# Designing a minibinder for a DUF5606 domain

The target is a DUF5606 domain-containing protein from Bacteroidota.

Target sequence: MKLSEIIAVTGLSGLYKVVTERKGGLIVESLADGKRRFAPQRKHQFAPLESMAMYTNDGDAEPLKKLFDRMNEQAEDNPAPATNASKDVLFEYIEDVLPNYDKEQVHSSDIKRLLKWYHFMKDNDLFADLSEEE

Starting binder sequence: SKEYEKNFNEFLKMMGKSFKEGDKDKGSVGANFALKFAVKLNEEKYFKEFFKVAKKLKKEDLKIVLNLAEKFLEKTGNEKLKKLVEEIKKLL

Modelled complex:
């Protein structure tokens, strides 16, 4: 499975893959339990995880794939906090993962979203399923 | 700051409880962030409080805590953290 095949769906918890397109939306499959549902396009925004990135202070952005790689590389020495951690904890953590993050454009909600996806991926053993070619 | 002390206390409690329950991942998160906030506060009393909890851990868990503390010492060079690392090593 490639990171390009994983999507976030606004209004739904967890991560999904696209099964097929239907008139007016997508049939998506939960990566937690494999259950399929119809997600109407008029109710949801679909965001591929591969398109996600975090702004850096040089005017560029670090792709989500590389953020996950750094989080996994640090996991034994600097494990990720819970998503509901305080802002001080969230910013302390991201300072280690992406030291050059853009302090003006990166908000605590961006860090929480990163953590939510990371913990979901880890809890469901999805990092082991990812291709290095992503 | 008052927020740093609150964070330190919460993560120190998480460390002690989670390792006792056998949850090494959550115990490691507790240890890591308790150390980070102890260094930010930079008062001997927080390192002493950390040591009181750490010395009650099983040796396998204490080795995890030592590894986290050694890596953070390499990054920071904090003298109070260095003393804590030396004290933990004596238990092992």
């Amino acid at each position: 499975m490639k990171l390009s095949e994983i999507i976030a769906v606004t209004g739904l918890s967890g991560l999904y893959k696209v099964v097929t397109e239907r008139k007016g939306g997508l049939i998506v499959e939960s990566l937690a339990d494999g259950k399929r549902r119809f997600a109407p396009q008029r109710k949801h925004q679909f965001a591929p995880l591969e398109s996600m990135a975090m702004y850096t202070n040089d005017g560029d952005a670090e792709p989500l794939k590389k953020l996950f790689d750094r989080m996994n590389e640090q996991a034994e020495d600097n494990p990720a906090p819970a998503t509901n951690a305080s802002k001080d904890v969230l910013f302390e953590y991201i300072e280690d993962v992406l030291p050059n993050y853009d302090k003006e454009q990166v908000h605590s909600s961006d860090i929480k979203r990163l953590l939510k996806w990371y913990h979901f991926m880890k809890d469901n053993d999805l990092f082991a399923d990812l291709s290095e070619e992503e | 700051s008052k927020e740093y002390e609150k964070n330190f206390n919460e993560f120190l409690k998480m460390m002690g409880k989670s390792f006792k329950e056998g949850d090494k991942d959550k115990g490691s998160v507790g240890a890591n962030f308790a150390l980070k906030f102890a260094v930010k506060l930079n008062e001997e009393k927080y390192f002493k409080e950390f040591f009181k909890v750490a010395k009650k851990l099983k040796k396998e868990d204490l080795k995890i805590v030592l590894n986290l503390a050694e890596k953070f010492l390499e990054k920071t060079g904090n003298e109070k953290l260095k003393k804590l690392v030396e004290e933990i090593k004596k238990l092992l």

Every structure and every effect on binding described here comes from computation, and none from a laboratory measurement.

## Helix 2 and its neighbours

Problem: What do the mutations F33V and K40R, both on binder helix 2, do to the starting design?

Solution: Predicted binding is reduced. Binder Phe33 lies against target Pro81, Val89 and Tyr93, and binder Lys40 forms a salt bridge with target Glu92. The mutant has no reliable modelled placement. Valine may be too small to replace the ring, though either mutation could be responsible. The starting design remains the parent sequence, the best so far and the base for the next mutant.

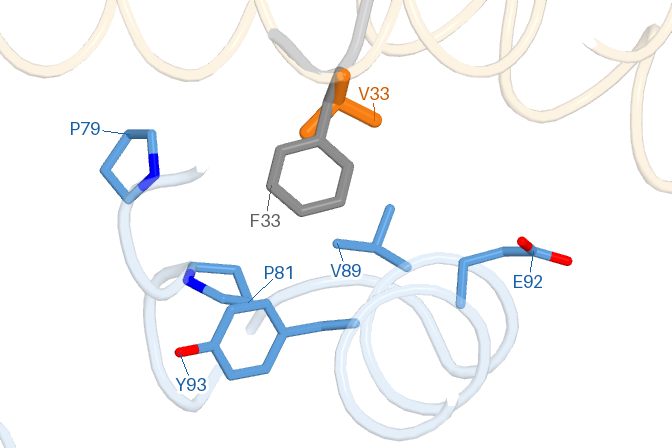
F33V, with the old side chain in gray, the new one in orange, and target Pro79, Pro81, Val89, Glu92 and Tyr93 in blue. The close-ups each come from a single predicted structure, whose polar contacts are dashed; some don't hold up in repeat predictions, and the text doesn't count them.

Problem: How does K71H on binder helix 4 fare?

Solution: Computed binding goes down. Binder Lys71 rests against target Asp77, while the mutant's position is uncertain. Histidine, shorter and mostly uncharged, probably suits this acidic neighbour less well.

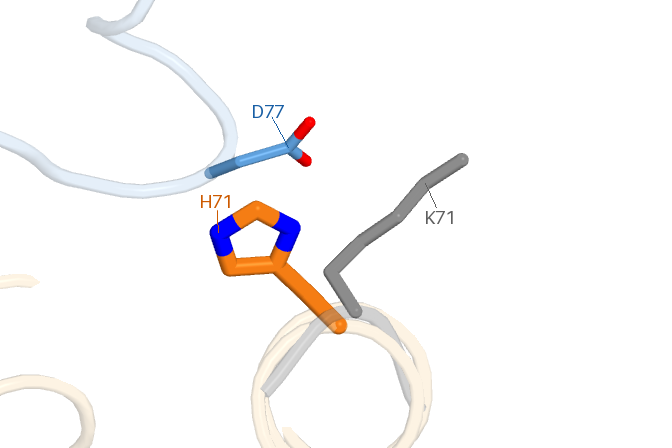
K71H, overlaid on the parent's pose, with target Asp77.

Problem: What happens with N9K on binder helix 1 and F51N on helix 3?

Solution: The mutant is inferior by the score and cannot be placed with confidence. Neither original residue has a lasting target contact, so the contacts offer no explanation. Replacing phenylalanine with polar asparagine might unsettle the binder's own fold.

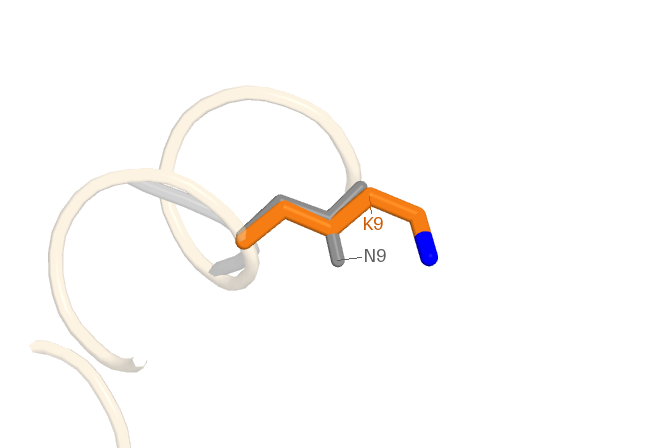
N9K, overlaid on the parent's pose, with no target residue close enough to draw.

Problem: Does Y4R on binder helix 1, paired with F33I, help or hurt?

Solution: The pair is expected to reduce affinity. Binder Tyr4 only grazes target Asp88, whereas binder Phe33 covers the target's Pro81, Val89 and Tyr93 patch. No dependable complex emerges for the mutant. Isoleucine is hydrophobic but lacks a broad, flat ring, which may matter here, although Y4R clouds the comparison.

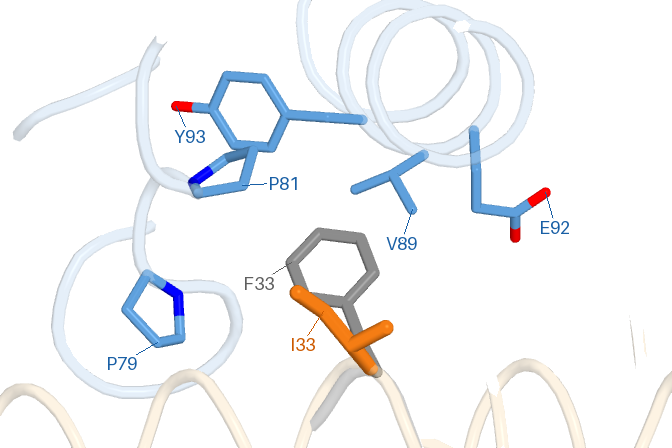
F33I, overlaid on the parent's pose, with target Pro79, Pro81, Val89, Glu92 and Tyr93.

## Around target Asp77, Asn78 and Pro79

Problem: What is the effect of V29S on binder helix 2?

Solution: Computed binding drops. Binder Val29 sits against Pro79 in a target loop, and with serine the bound arrangement becomes unclear. A small polar side chain is probably a poorer partner for proline's nonpolar ring.

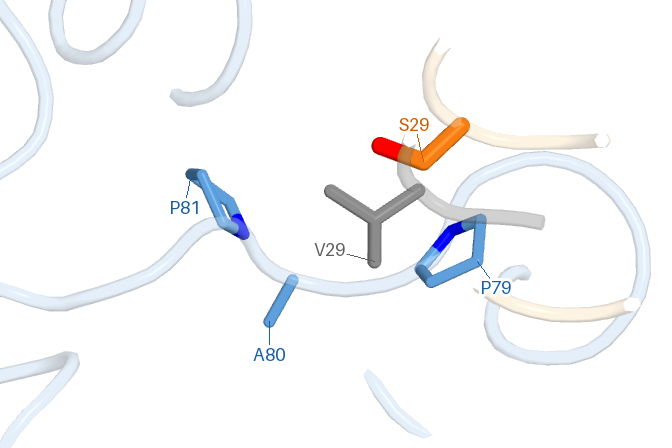
V29S with target Pro79, Ala80 and Pro81.

Problem: What about two leucines, E3L on binder helix 1 and N32L on helix 2?

Solution: Together they reduce predicted binding. Binder Glu3 hardly reaches target Asp88, but binder Asn32 hydrogen-bonds to target Asn78 and leans on target Pro79. The mutant has no trustworthy docked position. Leucine's side chain cannot form that hydrogen bond, a plausible cause that this pair does not isolate.

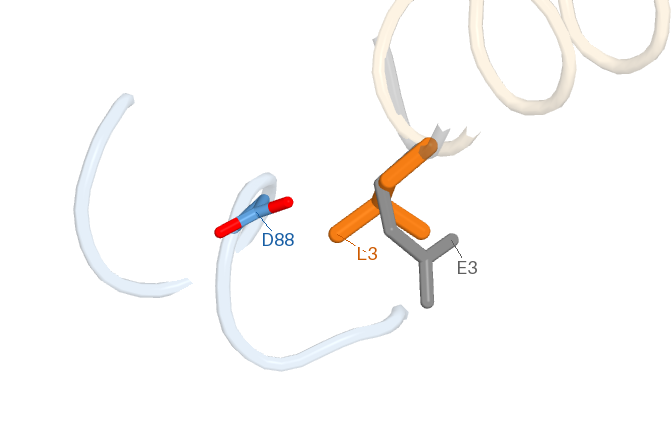
E3L, overlaid on the parent's pose, with target Asp88.

Problem: How does L68Y on binder helix 4 compare with the parent sequence?

Solution: It is inferior by the score. Binder Leu68 nestles against target Asp77, and where the tyrosine mutant sits is unresolved. The larger, stiffer side chain may fit this spot poorly.

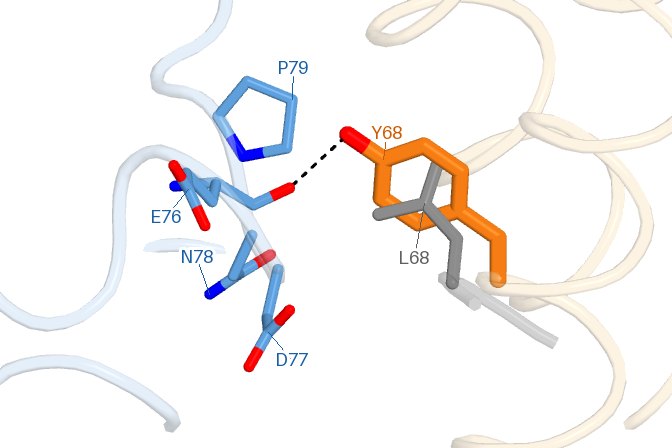
L68Y with target Glu76, Asp77, Asn78 and Pro79.

Problem: What follows from reversing a charge on binder helix 4 with K71D?

Solution: Predicted binding is reduced. Binder Lys71 touches target Asp77, so the mutation would bring two negative groups together. Repulsion is plausible, though the mutant's geometry is too uncertain to show it. Losing the positive charge would account for both this result and K71H.

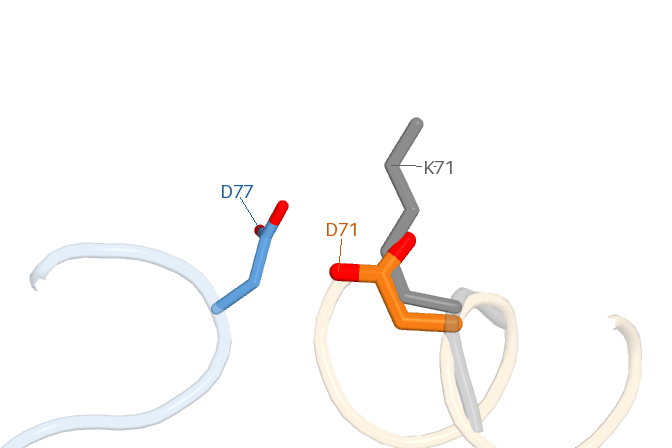
K71D, overlaid on the parent's pose, with target Asp77.

Problem: What does N32F do by itself on binder helix 2?

Solution: Computed binding goes down, leaving no well-defined complex. Phenylalanine cannot reproduce the hydrogen bond from binder Asn32 to target Asn78. Taken with the N32L mutant, this suggests a preference for a compact polar side chain.

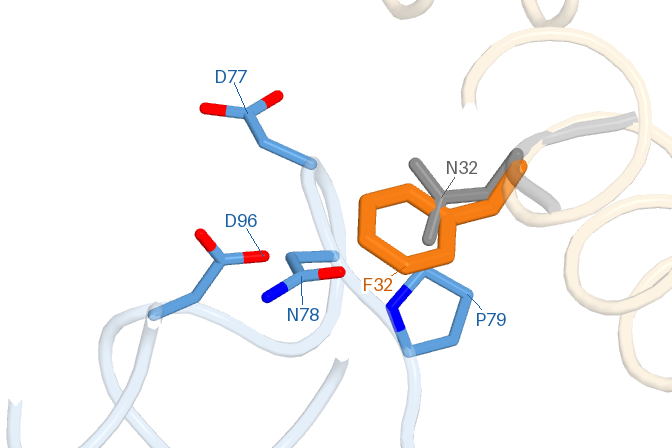
N32F, overlaid on the parent's pose, with target Asp77, Asn78, Pro79 and Asp96.

## Aromatic residues behind and at the interface

Problem: How does the binder respond to F51L on helix 3?

Solution: This mutation is expected to reduce affinity. Binder Phe51 makes no consistent contact with the target, and the mutant's placement is doubtful, so contacts do not explain the result. Since both mutants at this position fall behind, the ring may support the binder's fold.

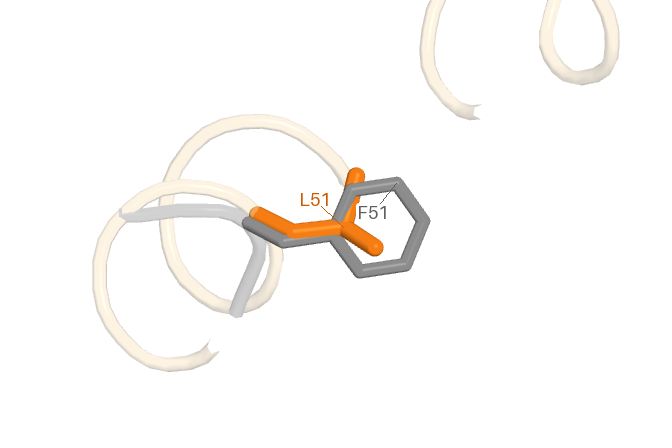
F51L, with no target residue close enough to draw.

Problem: What comes of adding two hydroxyl groups, through F11Y on binder helix 1 and F33Y on helix 2?

Solution: Predicted binding is greatly improved. Binder Tyr11 lies on target Val89, as the phenylalanine does. Binder Tyr33 keeps target Pro81 and Val89, gives up Tyr93, and gains a hydrogen bond to the backbone of target Pro79. That bond may anchor the loop while the ring preserves nonpolar contact, but neither mutation is tested alone. Both enter the parent sequence.

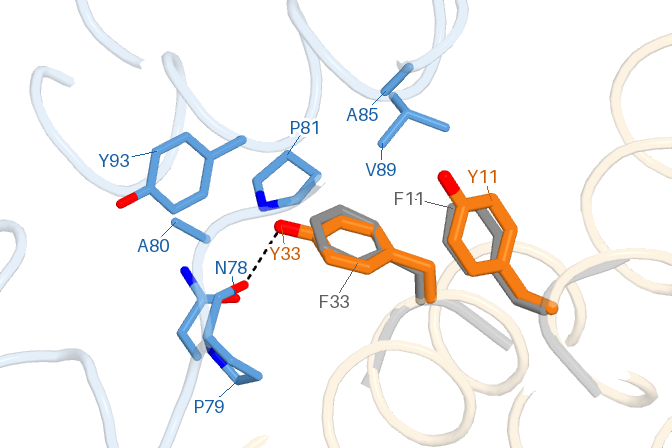
F33Y and F11Y with target Asn78, Pro79, Ala80, Pro81, Ala85, Val89 and Tyr93.

## The target's acidic residues

Problem: Where does S28R on binder helix 2 leave the design?

Solution: Computed binding goes up. Binder Ser28 just brushes target Pro79, and arginine adds a light touch on target Glu76. A long, positive side chain near this acidic stretch may supply electrostatic attraction even without a salt bridge. S28R is carried forward.

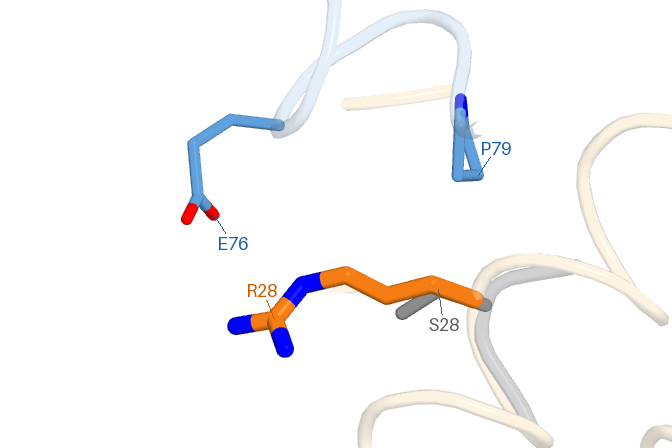
S28R with target Glu76 and Pro79.

Problem: What results from Y11I on binder helix 1 together with K36L on helix 2?

Solution: The mutant is far inferior by the score, with no convincing bound structure. In the parent sequence, Tyr11 meets target Val89, while Lys36 hydrogen-bonds to target Asn78, lies along Glu92 and forms a salt bridge with Asp96. Leucine can make neither polar interaction, which may explain much of the loss, though removing the ring could also contribute.

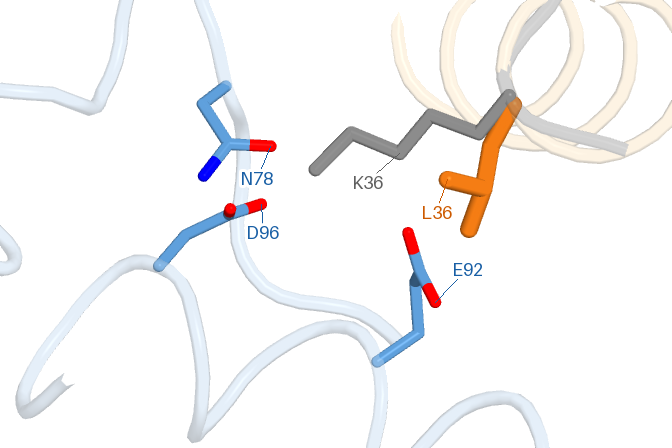
K36L, overlaid on the parent's pose, with target Asn78, Glu92 and Asp96.

Problem: What does a positive charge on binder helix 4 do in L68R?

Solution: Computed binding falls sharply. Binder Leu68 presses against target Asp77, whereas arginine only skims it. Elsewhere, binder Lys71 gains a salt bridge with target Asp77 and binder Lys40 settles against target Glu92, yet these gains do not compensate. As with L68Y, leucine's size and shape seem to be what matters.

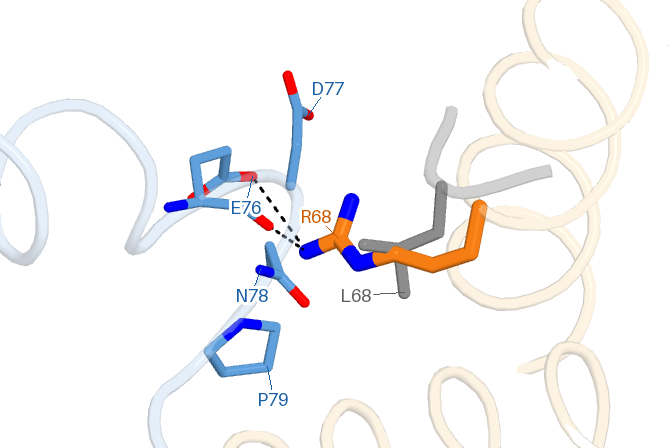
L68R with target Glu76, Asp77, Asn78 and Pro79.

## Helix 1 and the interface lysines

Problem: How does N7I on binder helix 1 perform?

Solution: It is expected to enhance affinity by a wide margin. Binder Asn7 hydrogen-bonds to target Ser86, and isoleucine trades that bond for close contact with target Asp88 and Val89. Binder Phe37 and Lys40 also gain packing against target Glu92. Broader nonpolar contact along this target helix probably outweighs a hydrogen bond that water can replace. N7I joins the parent sequence.

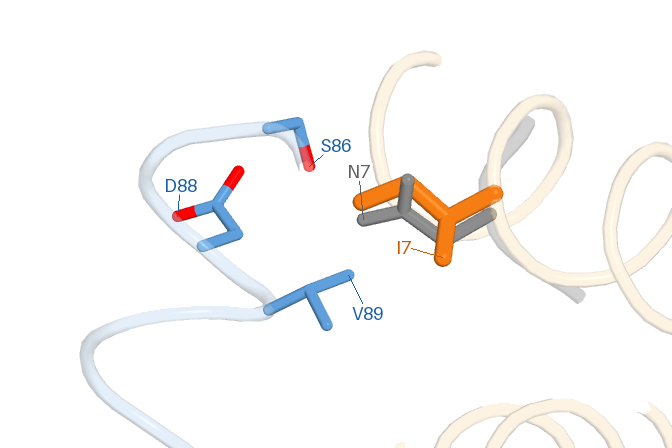
N7I with target Ser86, Asp88 and Val89.

Problem: What happens when K36A and K71Q replace lysines on binder helices 2 and 4?

Solution: Predicted binding is greatly reduced. Binder Lys36 engages target Asn78, Glu92 and Asp96, and binder Lys71 meets target Asp77. The mutant cannot be positioned reliably. Removing positive charge opposite an acidic surface is a likely cause, though each mutation's share is unknown.

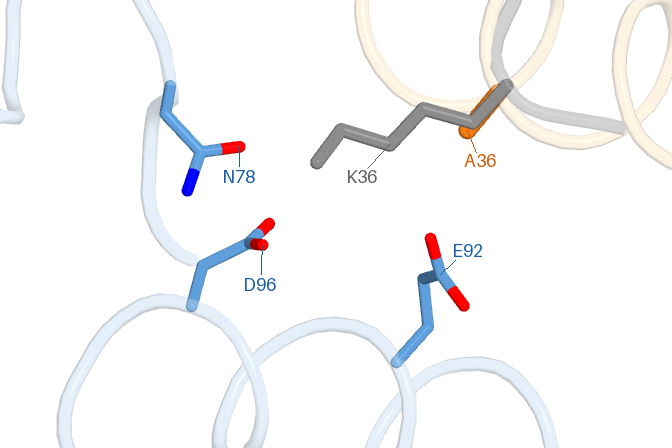
K36A, overlaid on the parent's pose, with target Asn78, Glu92 and Asp96.

Problem: What is the effect of G16L on binder helix 1?

Solution: Predicted binding is essentially unchanged. Neither glycine nor leucine keeps up a contact with the target, which fits a neutral result. The parent sequence retains Gly16.

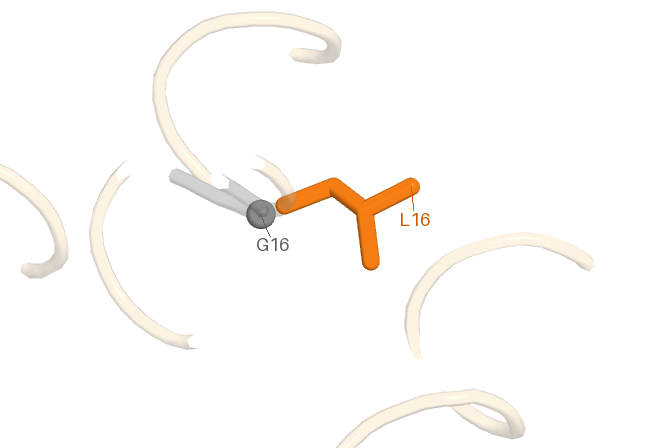
G16L, with no target residue close enough to draw.

## The whole interface

The best design carries N7I, F11Y, S28R and F33Y, and its predicted binding is far better than that of the start.

Final binder sequence: SKEYEKIFNEYLKMMGKSFKEGDKDKGRVGANYALKFAVKLNEEKYFKEFFKVAKKLKKEDLKIVLNLAEKFLEKTGNEKLKKLVEEIKKLL

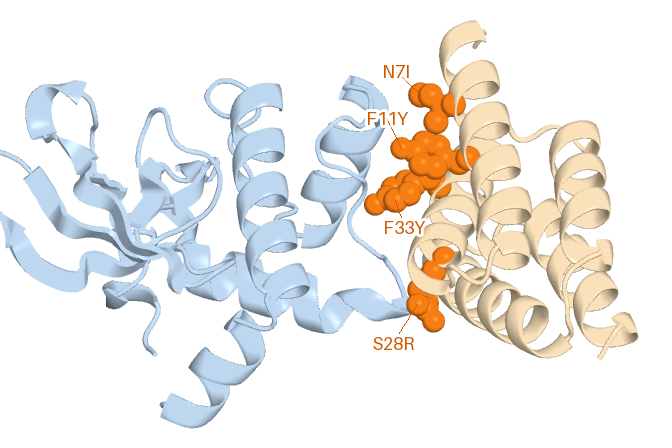
The final complex, with the target in pale blue, the binder in pale orange, and side chains that differ from the start as orange spheres.

The predictions favor a binder that covers target Pro79, Pro81 and Val89 with nonpolar surface. Binder Val29 and Tyr33 meet the prolines, while binder Ile7, Tyr11, Tyr33 and Phe37 gather around the valine. At position 7, isoleucine is strongly preferred to asparagine. Tyrosines at 11 and 33 are favored as a pair, with Tyr33 also bonding to the target's loop backbone.

Around that patch, the predictions favor polar and positive side chains. Binder Asn32 and Lys36 hydrogen-bond to target Asn78. Binder Lys36 and Lys75 form salt bridges with target Asp96, binder Lys40 pairs with target Glu92, and binder Arg28 lies against target Glu76 and Pro79. Target Asp77 takes a hydrogen bond from binder Asn67 and is contacted by binder Leu68 and Lys71.

The computed results argue against serine at binder position 29, hydrophobic replacements at 32 and larger residues at 68, even positive ones. They also discourage losing the ring at 33 or the charge at 36 or 71, although the evidence for 33 and 36 comes from paired mutations. Away from the interface, they favor keeping binder Phe51, possibly because it helps hold the binding helices in place.